Biochemist: A tyrosine on one of the target's helices meets all three binding loops of our nanobody. The target is TPR repeat-containing protein 03 from Orientia tsutsugamushi: MKNMCKKLAIILSLILLNTPAIVAEQSIQQNPIQDRAILAKEYFNIGSSFLRLKKYHEAIENFDIAIKYDPSYASAYNSKGIALADLGKSLEAVENYDLAIKYNPSYAGAYINKAVSYRKLRKTEEAII

The nanobody starts as: QVQLVESGGGVVQPGRSLRLSCAASGFTFSFSSMGWYRQAPGKQRELVAYILPSGSTTRYADSVKGRFTISRDNSKNTMYLQMNSLKPEDTAVYYCARRDPLTERFDYWGQGTQVTVSS

Here is the predicted structure of the unmutated complex.
């Protein structure tokens, strides 16, 4: 037991001596934590530009990157929903509007967009029946 | 395929300036964060500066703040590093690098351009 404690202390000391340098290297080169919210906004703006051009697949791709950087980005979910709705994917659009509402319950535009997509879903069900 | 081509390196005296360029092709340049790395002899490669996709946000290593300026022209698929008040410690090979937005890693590099600052 005492020999095991000495080995653990040596291992922990070696980990502590090397870890700060490795973390600093990674945090400078590969970890833009301070920039995640800014990157989310950057990719949201790119996606919004594609949405205005009616390039819906490219818009969704960039909104998904924005959401990767900020999983609570209500505007990105709502705009992804708009692109999906314009592709005729009303069920997926509603799912994204629900996420926009989850992260911003006062998001009036998301409620309106959800209602429009629900109306399209009811028309589709009526046409089948 | 991704290509990054650095230019503008050279030999200069301390206190002088150089401007590096990175010509990019084979990807949508405006979708990627870009960076400049350098590697001095016997040292690890270090991030010098990086710039976000729109160019509105820049970050610098402490050793170059106030002396170096990163910029980009998305219409020309080109990134720049303006290096002012150069010091012997800035002597290194400078690499242009592209950041993959999905992996969040700088995993594409150019061939590098040599910058030598000596008396």
């Amino acid at each position: 037991m005492k020999n095991m404690c000495k080995k653990l202390a040596i291992i922990l000391s070696l980990i502590l001596l090397n870890t700060p340098a490795i973390v600093a290297e990674q945090s400078i080169q590969q970890n833009p934590i301070q920039d995640r919210a800014i990157l989310a906004k950057e990719y949201f703006n790119i996606g919004s530009s594609f949405l205005r051009l009616k390039k819906y697949h490219e818009a969704i791709e960039n909104f998904d990157i924005a959401i990767k950087y900020d999983p609570s980005y209500a505007s990105a979910y709502n705009s992804k929903g708009i692109a999906l709705a314009d592709l005729g994917k009303s069920l997926e659009a509603v799912e994204n509007y629900d996420l926009a509402i989850k992260y911003n319950p006062s998001y009036a535009g998301a409620y309106i967009n959800k209602a429009v997509s629900y109306r399209k879903l009811r028309k589709t069900e009526e046409a089948i029946i | 395929q991704v290509q990054l081509v650095e230019s503008g390196g050279g030999v200069v005296q301390p206190g002088r300036s150089l401007r590096l360029s990175c010509a990019a092709s084979g990807f949508t340049f405006s979708f990627s964060s870009m960076g400049w790395y350098r590697q001095a002899p016997g040292k690890q490669r270090e991030l010098v500066a990086y710039i976000l996709p729109s160019g509105s946000t820049t970050r610098y290593a402490d050793s170059v703040k106030g002396r170096f300026t990163i910029s980009r022209d998305n219409s020309k698929n080109t990134m720049y590093l303006q290096m002012n008040s150069l010091k012997p410690e800035d002597t290194a090979v400078y690499y242009c690098a592209r950041r993959d937005p999905l992996t969040e890693r700088f995993d594409y590099w150019g061939q590098g351009t040599q910058v030598t600052v000596s008396s």

Structural biologist: That is target Tyr43. Every structure and effect on binding we discuss is computed, not measured. Each round is compared with the reference, the best design so far.

Biochemist: What does the nanobody mutation P53G do?

Structural biologist: Pro53, in CDR2, rests against target Tyr43. Predicted binding is greatly reduced, and no reliable pose emerges. Glycine probably sacrifices both that contact and the loop's stiffness.

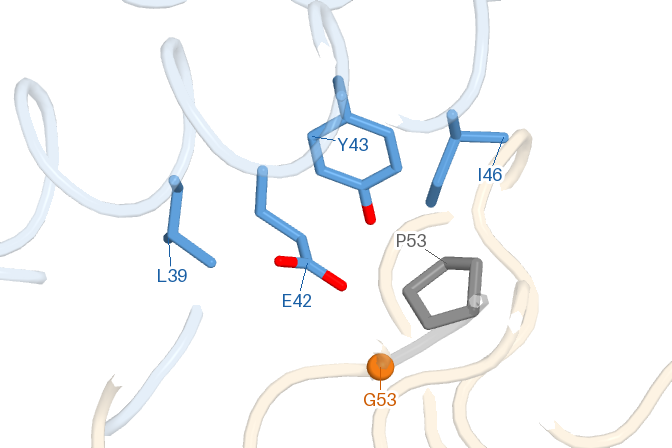
P53G, with the old side chain gray, the new residue orange, and target Leu39, Glu42, Tyr43 and Ile46 blue. These views use one predicted model apiece and draw its polar contacts as dashes; the description keeps to bonds found in a majority of the models.

Biochemist: And F106Y, in CDR3?

Structural biologist: Phe106 grazes target Gln29. The variant is predicted to bind much more tightly and becomes the reference. Tyrosine adds a hydroxyl but only brushes target Asn31, so the contacts don't explain the gain.

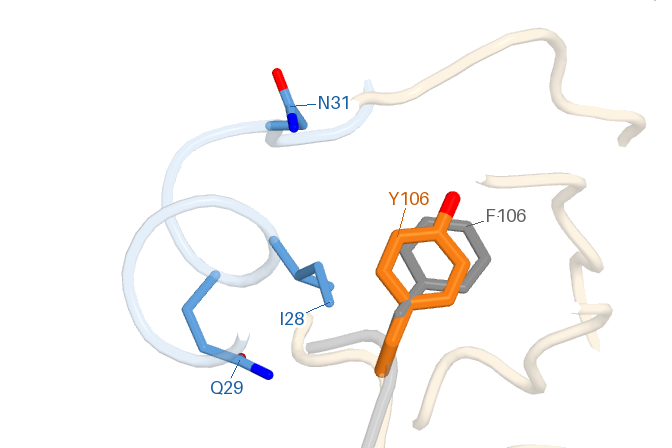
F106Y near target Ile28, Gln29 and Asn31.

Biochemist: What about E104P+R105G?

Structural biologist: Glu104 forms salt bridges with target Arg36 and Lys68, while Arg105 skims target Glu25. Predicted binding is sharply reduced, with no trustworthy pose. Lost charge pairing or a distorted CDR3 could be responsible.

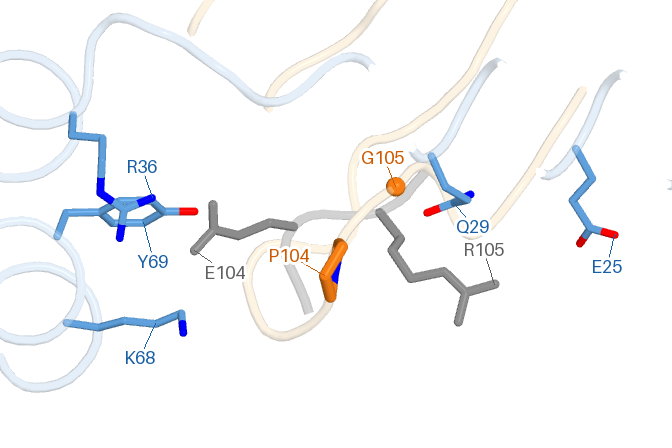
E104P+R105G overlaid on the earlier pose, near target Glu25, Arg36 and Lys68.

Biochemist: How does S33A+P53L+S56I fare?

Structural biologist: Ser33, in CDR1, has only glancing contacts; Pro53 meets target Leu39 and Tyr43; Ser56 hydrogen-bonds to target Glu42. Predicted binding is improved, making this the reference. In a shifted pose, Leu53 lies against target Glu42 and Tyr43, with a backbone hydrogen bond to the glutamate. Ala33 hardly engages and Ile56 has no lasting contact, so leucine may be what helps, though it isn't isolated.

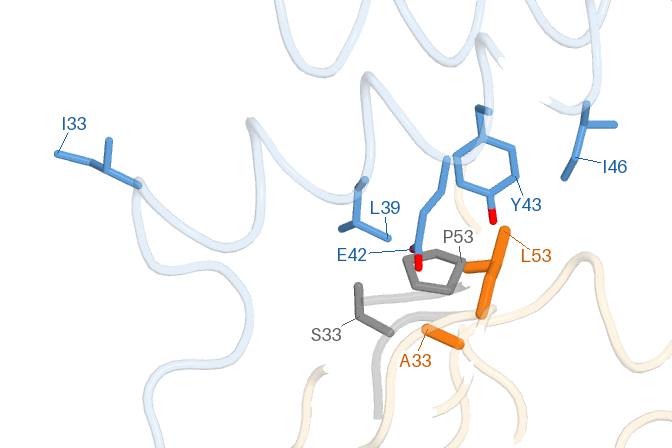
S33A and P53L near target Leu39, Glu42 and Tyr43.

Biochemist: And L53F+P101W?

Structural biologist: Leu53 holds those new contacts. Pro101, in CDR3, nestles against target Tyr43 and Ile65, with a backbone hydrogen bond to target Tyr69. This design is predicted to bind far more weakly. It finds no dependable pose; either large ring might crowd the helices.

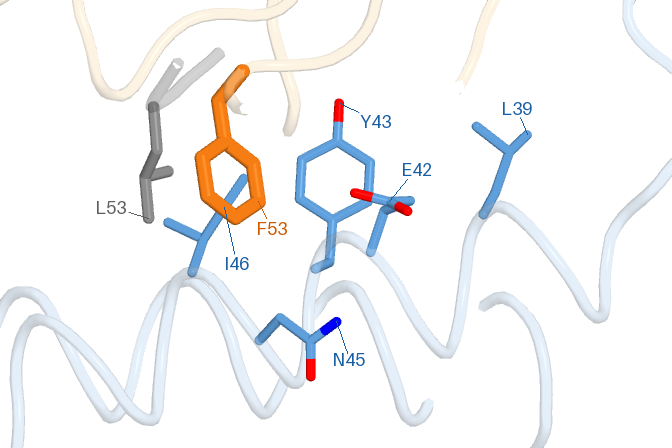
L53F near target Glu42, Tyr43 and Ile46.

Biochemist: What happens with S30R+L53I?

Structural biologist: Ser30 has no stable partner, and Leu53 lies along target Glu42 and Tyr43. Predicted binding is reduced. Arg30 finds no partner either, while Ile53 keeps leucine's contacts and adds target Ile46, leaving the loss unexplained.

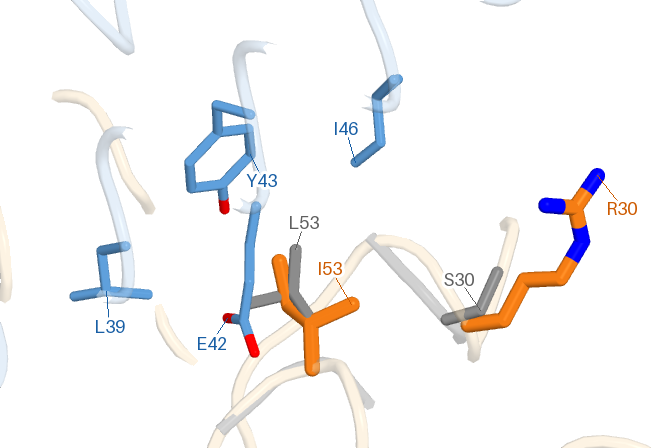
S30R+L53I with target Glu42, Tyr43 and Ile46.

Biochemist: And with F31W+R59K?

Structural biologist: Phe31, in CDR1, covers target Ile46 and Phe50; Arg59, in CDR2, forms a salt bridge with target Asp35. Predicted binding is strongly reduced. The pose shifts, and Trp31 keeps the hydrophobic contacts, but Lys59 merely grazes target Gln34. The lost bridge is a plausible cause, though tryptophan's bulk may contribute.

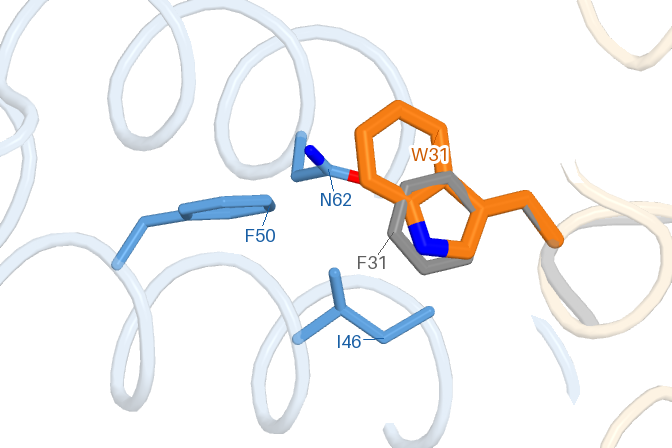
F31W near target Ile46 and Phe50.

Biochemist: How about P101I+L102Y+E104M?

Structural biologist: Pro101 meets target Tyr43 and Ile65, Leu102 has a backbone hydrogen bond to target Lys68, and Glu104 pairs with target Arg36 and Lys68. Weaker binding is predicted. Ile101 preserves proline's contacts, Tyr102 trades the hydrogen bond for packing, and Met104 leans on target Arg36 and Tyr69. Packing probably cannot replace a negative charge beside basic residues.

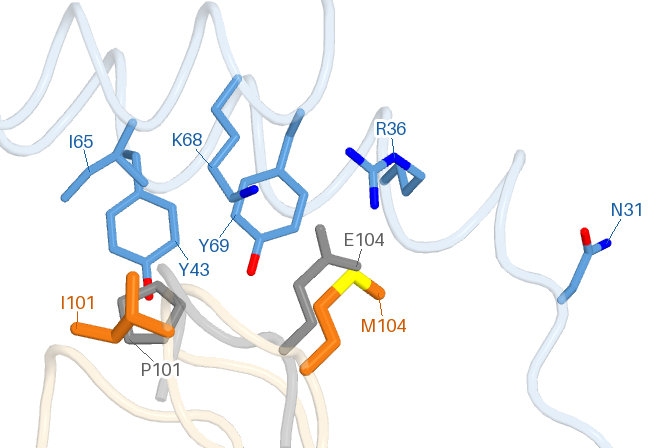
P101I and E104M near target Arg36, Tyr43, Ile65 and Lys68.

Biochemist: What of S32W+R99I+Y106L?

Structural biologist: Ser32 brushes target Tyr43, Arg99 skims target Gln30, Asn31 and Tyr69, and Tyr106 now rests on target Gln30. Predicted binding is essentially unchanged, so the reference stays. The pose moves, with Trp32 still peripheral, Ile99 against target Ile33 and Leu106 against target Gln29. Gains and losses may cancel.

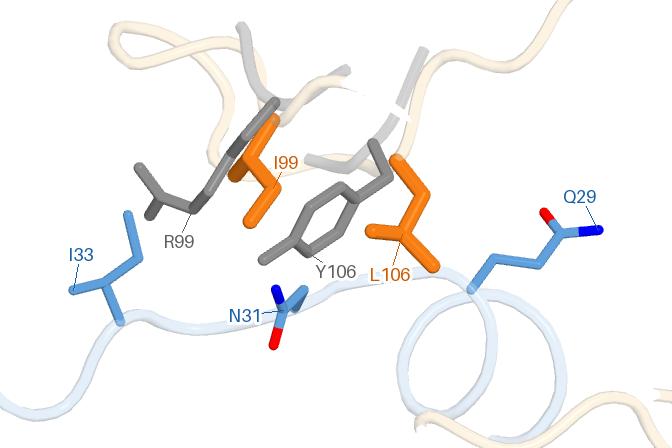
R99I and Y106L near target Gln29, Asn31 and Ile33.

Biochemist: And I56S+E104D?

Structural biologist: Ile56 has no lasting contact; Glu104 bridges target Arg36 and Lys68 and hydrogen-bonds to target Asn31. Predicted binding is improved, and this becomes the reference. Ser56 stays unengaged, while Asp104 keeps the bridge to target Arg36 and hydrogen-bonds to target Tyr69. The nanobody resettles, losing the backbone bonds of Pro101 and Leu102 but bringing framework Tyr37 and Leu47 onto target Asn31. The shorter acid may allow this, though the mutations aren't separated.

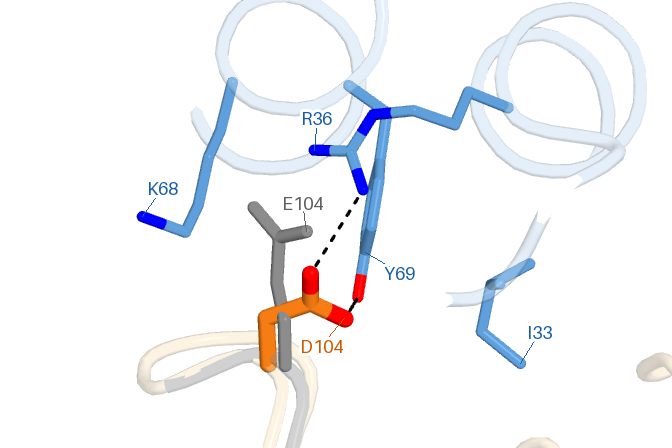
E104D near target Arg36, Lys68 and Tyr69.

Biochemist: What does Y50L+L53K do?

Structural biologist: Tyr50, in CDR2, contacts target Ile33 and hydrogen-bonds to the target's Asp35 and Gln34 backbone; Leu53 meets target Glu42 and Tyr43. Predicted binding is greatly reduced, without a credible pose. Losing the hydroxyl could matter, as could putting a charge where leucine packs.

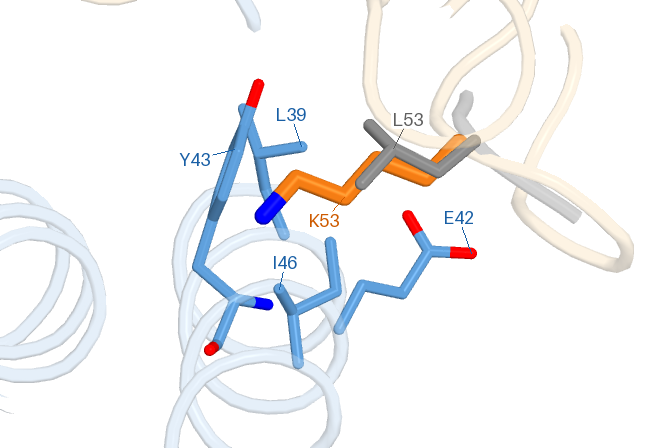
L53K overlaid on the earlier pose, near target Glu42 and Tyr43.

Biochemist: And R105G alone?

Structural biologist: Arg105 now lies against target Gln30. The variant is predicted to bind more weakly. Gly105 loses that contact, the pose shifts, and the framework releases target Asn31. Arginine may help hold this target loop against the nanobody.

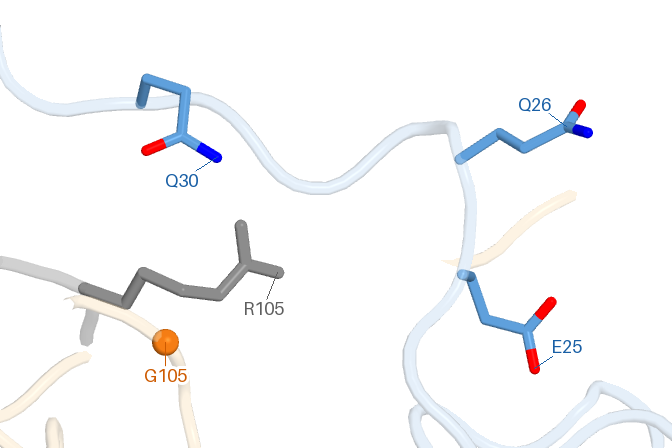
R105G near target Glu25, Gln26 and Gln30.

Biochemist: How does L52F fare?

Structural biologist: Leu52, in CDR2, fits against target Ile38 and Leu39. Predicted binding is sharply reduced. Phe52 also reaches target Ile33 and Asp35, but Tyr50 loses its hydrogen bond to target Asp35, and Ser54 its backbone bond to target Glu42. The ring seems to displace its neighbors.

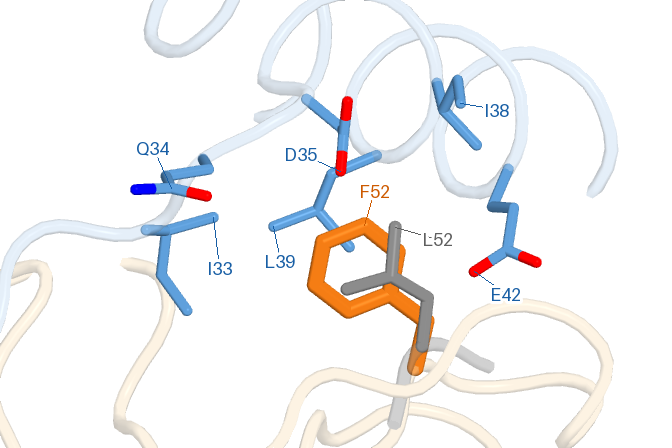
L52F near target Asp35, Ile38 and Leu39.

Biochemist: What about R99A+D104Y?

Structural biologist: Arg99 now hydrogen-bonds to the target's Asn31 backbone and touches its Ile33; Asp104 pairs with target Arg36. Much weaker binding is predicted. Ala99 loses contact, Tyr104 lies against target Lys68 and Tyr69 without a salt bridge, and the framework slips off target Asn31. The lost polar bonds probably outweigh the packing.

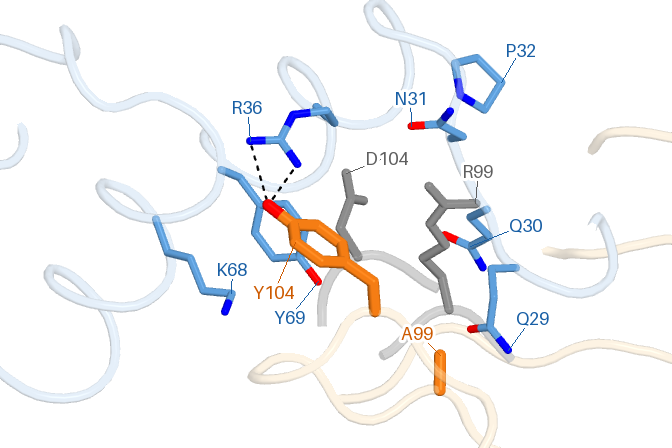
R99A+D104Y near target Asn31, Arg36, Lys68 and Tyr69.

Biochemist: And L53V?

Structural biologist: Leu53 sits against target Glu42 and Tyr43. Predicted binding is reduced. Valine keeps those partners, but Thr57 stops packing against target Ile38, and Arg59 against target Asp35. Branching next to the backbone, as in isoleucine too, may suit this position less well.

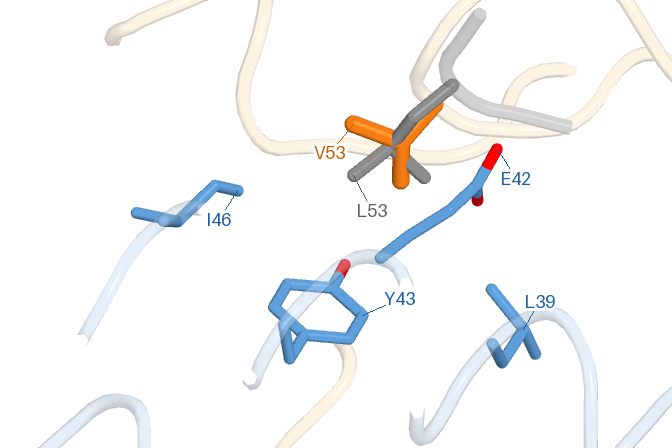
L53V near target Leu39, Glu42 and Tyr43.

Biochemist: What happens with S54L+Y106F?

Structural biologist: Ser54 hydrogen-bonds to target Glu42 through backbone and side chain; Tyr106 rests on target Gln30 and makes a backbone bond to it. Predicted binding is strongly reduced. In the altered pose, Leu54 only grazes the glutamate, Phe106 disengages, and the framework leaves target Asn31. Either missing hydroxyl could matter.

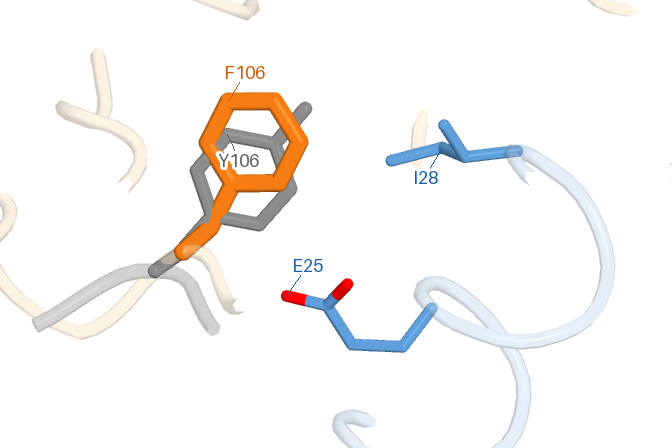
Y106F near target Glu25 and Ile28.

Biochemist: And L52Y?

Structural biologist: Leu52 meets target Ile38 and Leu39. This variant is predicted to bind far more weakly. Tyr52 adds contact with target Asp35, but Ser54 loses its backbone bond to target Glu42, and Tyr37 its bond to the target's Asn31 backbone. As with phenylalanine, the ring is probably too bulky.

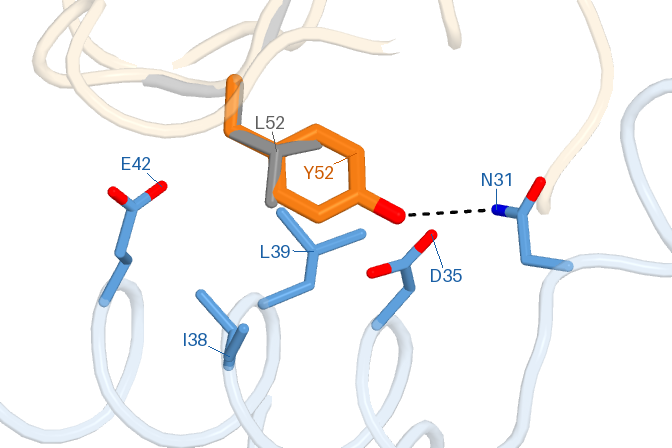
L52Y near target Asp35, Ile38 and Leu39.

Biochemist: Which design comes out best overall?

Structural biologist: The one carrying S33A+P53L+E104D+F106Y, with position 56 back to serine. It has a confidently modelled interface and is predicted to bind much more tightly than the start: QVQLVESGGGVVQPGRSLRLSCAASGFTFSFSAMGWYRQAPGKQRELVAYILLSGSTTRYADSVKGRFTISRDNSKNTMYLQMNSLKPEDTAVYYCARRDPLTDRYDYWGQGTQVTVSS

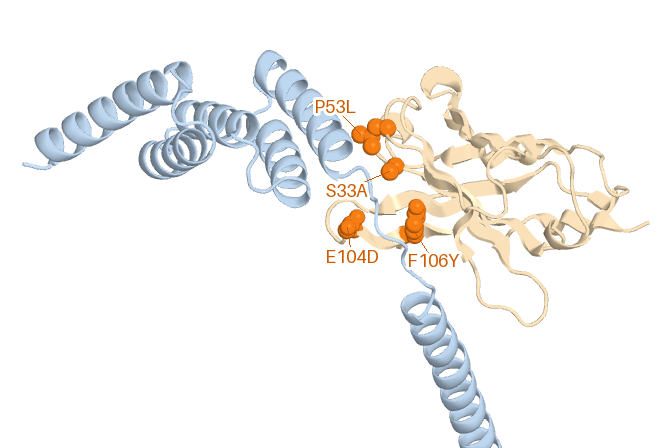
The final complex, target pale blue and nanobody pale orange, with side chains changed from the start as orange spheres.

Biochemist: So what does this target want from a binder?

Structural biologist: Along the helices, the predictions favor hydrophobic side chains of fitting size: Phe31 on target Ile46 and Phe50, Leu52 on target Ile38 and Leu39, and Leu53 and Pro101 around target Tyr43. Beside these they favor polar partners: Ser54 for target Glu42, Tyr50 and Arg59 for target Asp35, and an acid at 104 for target Arg36. Tyrosine is preferred to phenylalanine at 106, where it joins Tyr37, Arg99 and Arg105 along the target's loop around Gln30 and Asn31.

They disfavor aromatic rings at nanobody position 52, glycine or valine at 53, and glycine at 105. Removing the acid at 104 also looks costly, though it always comes with other mutations. Above all, extra contact seems a poor trade when it disturbs the hydrogen bonds and salt bridges around it.